# Designing a minibinder against bacterial ribonuclease H

A tryptophan on one of the target's helices, flanked by a tyrosine and a phenylalanine from nearby strands, is the landmark of this site on bacterial ribonuclease H, an enzyme that cuts the RNA of RNA–DNA hybrids. The binder has 87 residues and three helices. All structures and binding effects here are computed rather than measured, so they may be mistaken.

Target sequence: MNSVDIITDGACSGNPGRGGWAAIVIDGTQHNEYSGADAHTTNNRMELQAAITGLQRAPTQRPLRVITDSQYLINGITKWVKGWQKNGWKTREGQPVENRDLWEQLIAVNGAHVSWQHVKGHAGHPLNERANTLAQQQAGSGTGSVFAPPATHTPQQPTNADPTAFPCYLSLIGSNLQRHATWESCQRTVHGVSGAKFKKVANQQQLDAQLRLWQVHR

Starting binder: QEEDEITEEDIDYMIDRILDKVGFKSGGVSEEDYSYVYWRMMIEGKEKAKEMREKGMKLNFKEQAKLIKKLLREIAKEELEEIRRRR

Predicted starting complex, target first:
Amino acid sequence: MNSVDIITDGACSGNPGRGGWAAIVIDGTQHNEYSGADAHTTNNRMELQAAITGLQRAPTQRPLRVITDSQYLINGITKWVKGWQKNGWKTREGQPVENRDLWEQLIAVNGAHVSWQHVKGHAGHPLNERANTLAQQQAGSGTGSVFAPPATHTPQQPTNADPTAFPCYLSLIGSNLQRHATWESCQRTVHGVSGAKFKKVANQQQLDAQLRLWQVHR
Amino acid sequence: QEEDEITEEDIDYMIDRILDKVGFKSGGVSEEDYSYVYWRMMIEGKEKAKEMREKGMKLNFKEQAKLIKKLLREIAKEELEEIRRRR
Repeated sequence: MNSVDIITDGACSGNPGRGGWAAIVIDGTQHNEYSGADAHTTNNRMELQAAITGLQRAPTQRPLRVITDSQYLINGITKWVKGWQKNGWKTREGQPVENRDLWEQLIAVNGAHVSWQHVKGHAGHPLNERANTLAQQQAGSGTGSVFAPPATHTPQQPTNADPTAFPCYLSLIGSNLQRHATWESCQRTVHGVSGAKFKKVANQQQLDAQLRLWQVHR
Repeated sequence: QEEDEITEEDIDYMIDRILDKVGFKSGGVSEEDYSYVYWRMMIEGKEKAKEMREKGMKLNFKEQAKLIKKLLREIAKEELEEIRRRR
């Protein structure tokens, strides 16, 4: 039995501010899109709402896979909620956990039939880009300070065509210095490497300063 | 002893709460910038926790969390200001 994919995204134009959420439920060739708005909310609350609604609207008695770019959602449902349920919804500092109302709703629709997949941003995933567009539209995205559709999805051009462009990302592993045009390239290089260093630099002055701090000779 | 140790999971939570409170994504921040800042905060947060242990500081969880959150807030503020300068 094939799983049903649920692609979610949330957006918010302030903190708090006007927000929107979207969930796209994919069952074979059928795509059902759901979205909504909230005049006074946060991005994290919209991410939670998208997942809740997507799971509520999905077919019953089917394996479900929620696909999200929200680290908050992934960390909460896979790591934090077990502890919160045991300790009465308190942080380790003793404060009430934020968004408990929505977390409890998510737990109620979660289960062994649900798997959770984190994706990085909207690049390379056309349906994640569509979910983002729907969420932004619901947030009332105008000409102001909106989260723009992902410019990081640029299949026409190589991501590091200009090796001298800024901003750039430096990685240092031992004595091996590398310059990366994108964070993704830098992250792949330093991920899981003990002692690896990295830094985003916006211009030549910052680059030179960083090399001095790392004691790198040119 | 172990009850007071700052874990990676704890740092994940601190980062999320700080970035949410400052409106990091709702301030027009790209996914690339978000991912970079998250990683920087995680690595520097872990290094701070290690530093406190190696110096033999006898701090409970709340005291450690306060110091780590101070560092993480400074990073988030710095990065958000830099991102907004480019607009």

Each variant carries one binder mutation and is compared with the reference, the best design so far.

## The arginine loop and the aromatic patch

What does D4Q do in the binder's opening loop? It ranks about the same, and the reference stays. Aspartate and glutamine both only graze the target's Arg92, so the charge here seems to matter little.

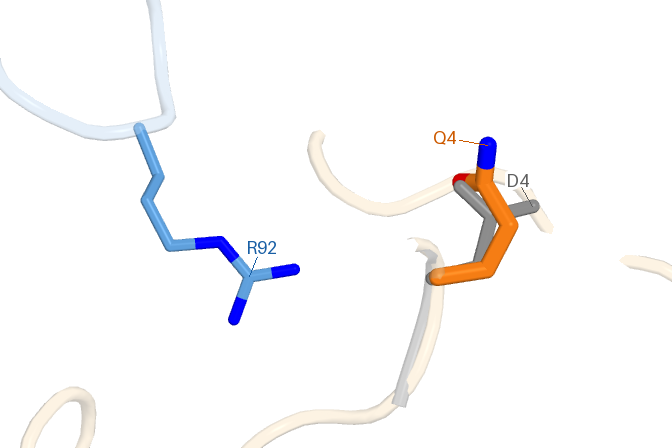
D4Q beside Arg92, with the old side chain in gray, the new one in orange and target residues in blue. Throughout, dashed lines are the polar contacts of just the one model drawn; the text follows the consensus of the predictions, so the two can differ.

How does Y36Q fare in helix 2? Predicted affinity is lower. Binder Tyr36 lies against the target's Tyr169, Trp183, Phe198, Lys199 and Lys200, and hydrogen-bonds to the Lys200 backbone. Glutamine keeps only Tyr169 and Trp183, and binder Glu32 also loses some contacts. The ring's breadth and reach probably let it span this patch.

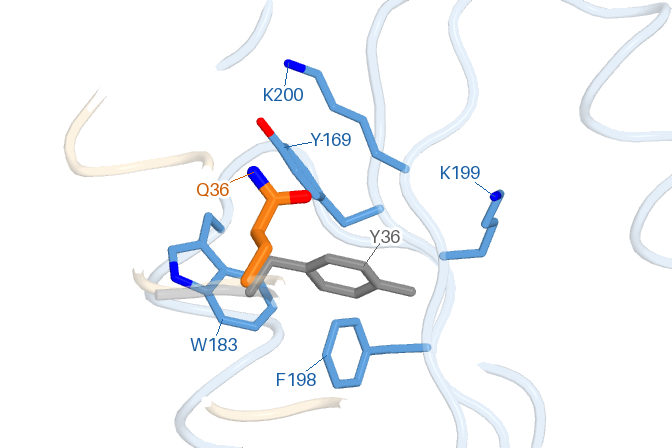
Y36Q with the target's Tyr169, Trp183, Phe198, Lys199 and Lys200.

What follows from D10T in helix 1? The variant ranks far worse. Binder Asp10 rests against the target's Arg92 and forms a salt bridge with it, which neutral threonine cannot do. Losing that pairing is a plausible cause, but the variant's pose is too uncertain to read new contacts from.

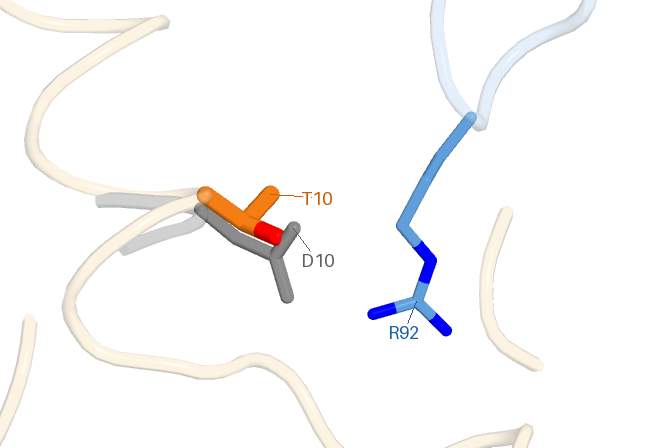
D10T near the target's Arg92, with the variant overlaid on the earlier design's pose.

And A65H, in helix 3? It is predicted to be tolerated, without displacing the reference. Histidine keeps alanine's contact with the target's Glu93 and adds a hydrogen bond. On a charged loop, such a bond may do little more than replace one to water.

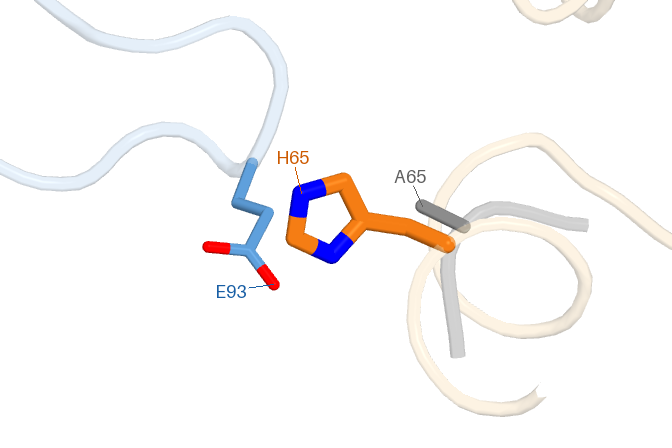
A65H beside the target's Glu93.

What happens with Y36D? It is computed to be unfavorable. Aspartate holds no lasting target contact, the pose shifts, and binder Glu32 comes away from the target's Tyr169 and Trp183. Although target lysines are nearby, a short acid seems no more able than glutamine to stand in for the ring.

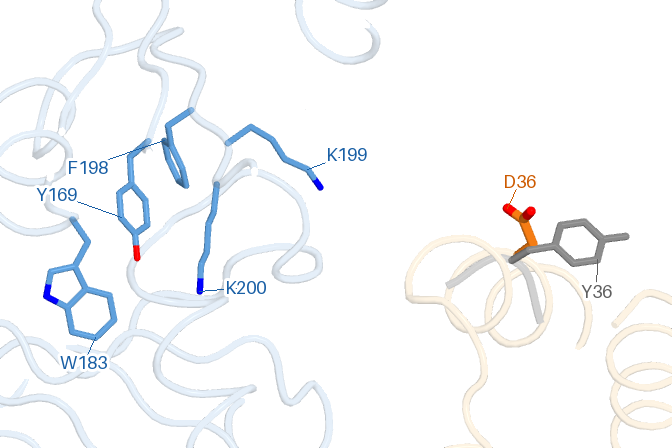
Y36D with the target's Tyr169, Trp183, Phe198, Lys199 and Lys200.

## The end of helix 1 and the middle of helix 2

What comes of reversing a charge in helix 1 with K21D? The variant ranks better and becomes the reference. Lysine only brushes the target's Asn15 and aspartate has no consistent partner, so local contacts do not explain the gain. Elsewhere, binder Asp20 and Glu31 no longer sit near the target's like-charged Glu98 and Asp69, respectively, while binder Asp16 leaves target Trp80. Reduced repulsion may contribute.

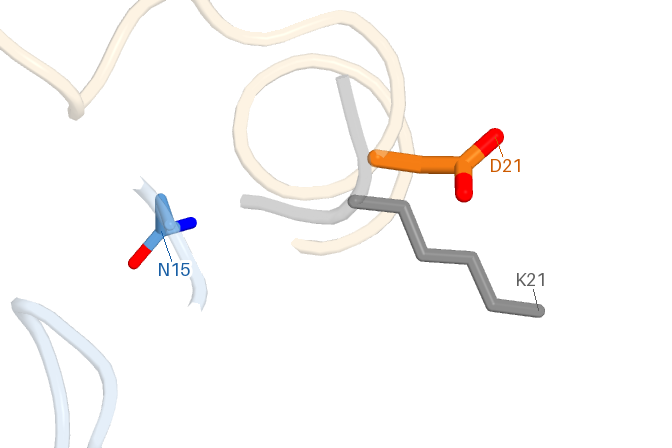
K21D near the target's Asn15.

How does W39Y in helix 2 compare? It is predicted to strengthen binding and joins K21D in the reference. Like tryptophan, tyrosine lies against the target's Trp183, Gln187, His191 and Phe198, but it also hydrogen-bonds to His191. The smaller ring appears to preserve the packing while bringing a hydroxyl to the polar edge of the patch.

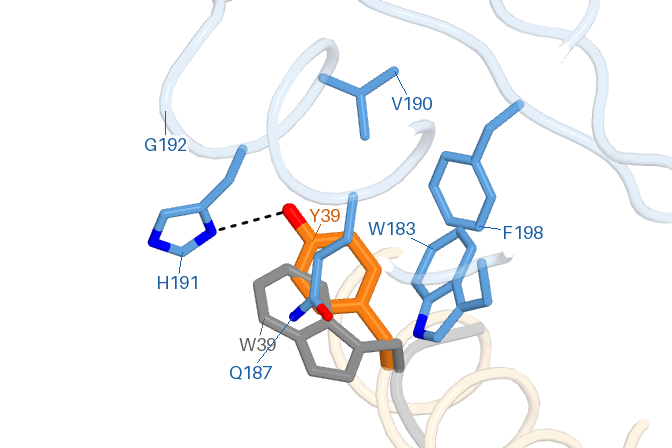
W39Y among the target's Trp183, Gln187, Val190, His191, Gly192 and Phe198.

## The flanks and the face of helix 1

Does K69R in helix 3 change the ranking? Not appreciably, and it is not kept. Arginine forms the same salt bridge to the target's Glu93 as lysine, suggesting that either positive side chain serves.

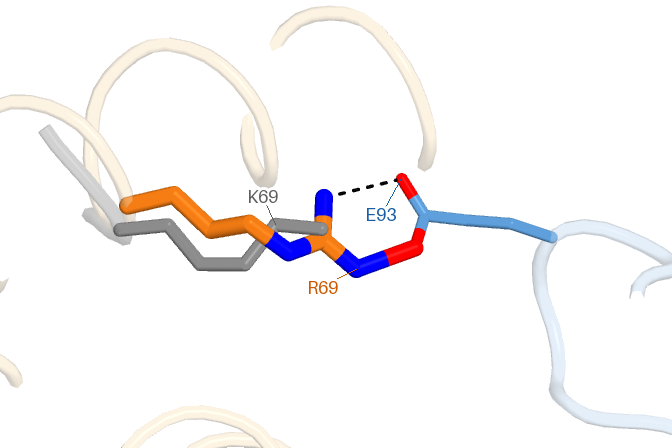
K69R beside the target's Glu93.

What about E2D, in the opening loop? It is computed to be neutral, and the reference stands. Neither acid settles against the target, so shortening this side chain has little to disturb.

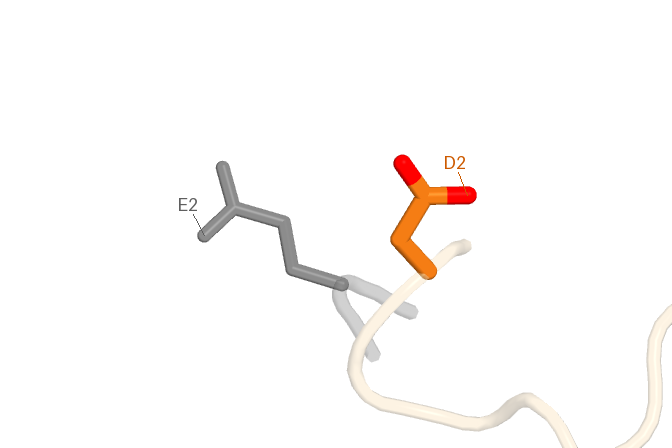
E2D with the old binder overlaid on the new pose and no target residue near enough to draw.

What is the effect of D16E in helix 1? It is predicted to be damaging. Binder Asp16 hydrogen-bonds to the target's Asn44 and rests on Tyr72. Glutamate reaches Gln71, Tyr72 and Trp80 and bonds to the Tyr72 backbone, but gives up the Asn44 bond. Binder Glu9 loses its backbone hydrogen bond to target Trp80, binder Asp12 loses its packing on target Asn75, and binder Asp21 nears the like charge of target Glu98. The extra methylene may unsettle the helix, offsetting the new contacts.

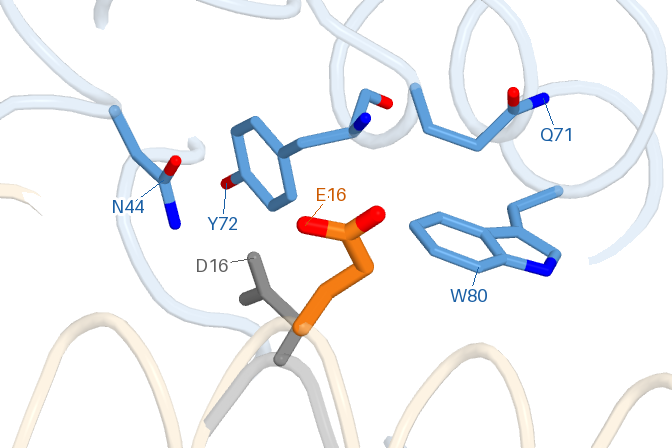
D16E with the target's Asn44, Gln71, Tyr72 and Trp80.

How does E31A in helix 2 turn out? It is predicted to be tolerated, though not adopted. Glutamate lies against the target's Lys120 and Gly121, which alanine hardly reaches. Binder Arg17 also loses its salt bridge to target Glu98, while binder Glu78 gains one to target Lys199. Either the contact at position 31 is worth little or these changes balance.

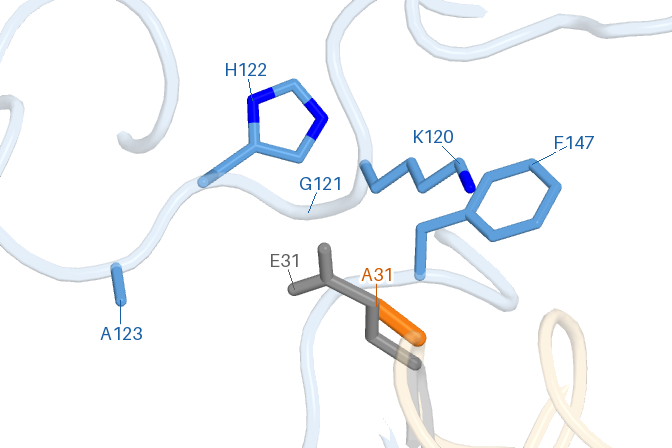
E31A near the target's Lys120, Gly121, His122, Ala123 and Phe147.

Where does Y13N in helix 1 rank? Worse than the reference. Binder Tyr13 nestles against the target's Trp80, Trp84 and Thr91, whereas asparagine touches only Trp80. Binder Glu9 also loses its contacts with target Lys79 and Trp80, and binder Asp16 its bond to target Asn44. A large ring probably fills this tryptophan-lined spot and steadies the neighboring residues.

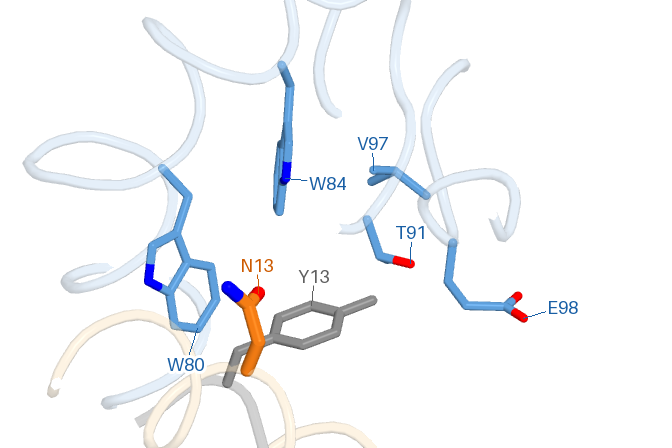
Y13N with the target's Trp80, Trp84, Thr91, Val97 and Glu98.

## The rim of the interface

What does K62R do in helix 3? Predicted affinity is essentially unchanged, so lysine stays. Both side chains merely skim the target's Glu93, consistent with a peripheral role.

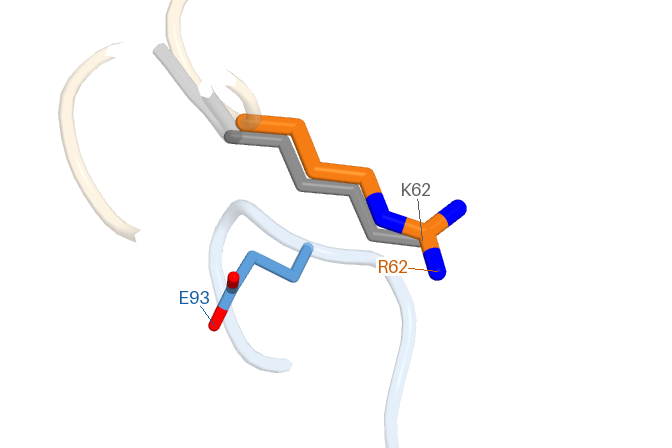
K62R near the target's Glu93.

How does K25Q fare in the loop after helix 1? It ranks level with the reference and is not retained. Lysine's hydrogen bond to the target's Asn44 gives way to glutamine packing on Asn43, and binder Asp16 regains target Trp80. The exchange appears roughly even.

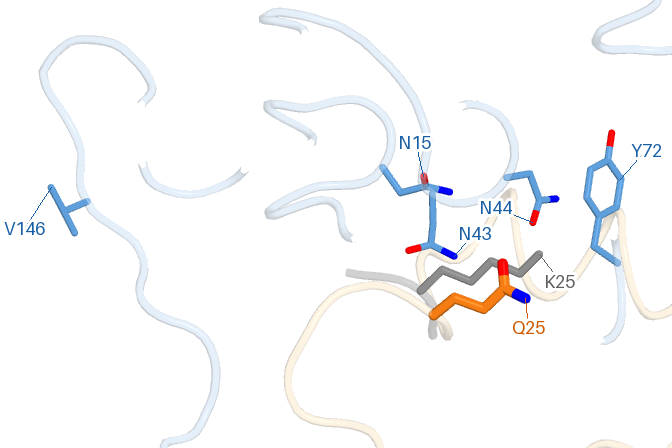
K25Q with the target's Asn15, Asn43, Asn44, Tyr72 and Val146.

And Y34I, in helix 2? It too is computed to be neutral, leaving the reference in place. Neither side chain holds a persistent target contact, which may be why this tyrosine is replaceable.

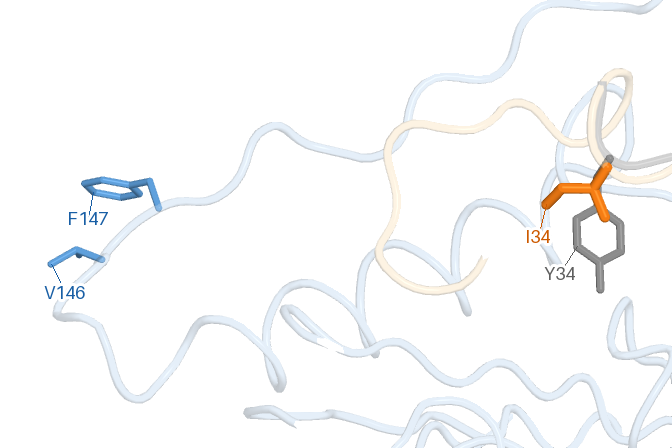
Y34I near the target's Val146 and Phe147.

## The whole interface

The best design carries K21D and W39Y and ranks far better than the start, with a confidently predicted interface.

Final binder: QEEDEITEEDIDYMIDRILDDVGFKSGGVSEEDYSYVYYRMMIEGKEKAKEMREKGMKLNFKEQAKLIKKLLREIAKEELEEIRRRR

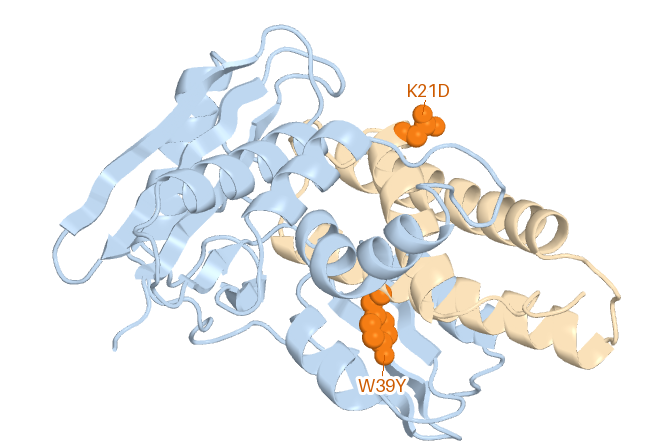
The final complex, with the target in pale blue, the binder in pale orange and the side chains that differ from the start as orange spheres.

The predictions favor aromatic side chains on both of the target's aromatic patches. Binder Tyr13 sits against target Trp80 and Trp84. Binder Tyr36 and Tyr39 cover target Trp183 and Phe198, with hydrogen bonds to the target's Lys200 backbone and His191, respectively. They also favor short acids along helix 1: Asp10 paired with target Arg92, Asp16 bonded to target Asn44, and Asp21 in place of lysine, for less clear reasons.

Binder positions 2, 4, 25, 31, 34, 62, 65 and 69 accept the substitutions tried, with no clear gain. The changes to avoid, by these predictions, are removing the acid at position 10, lengthening it at 16, and trading the rings at 13 or 36 for smaller polar side chains.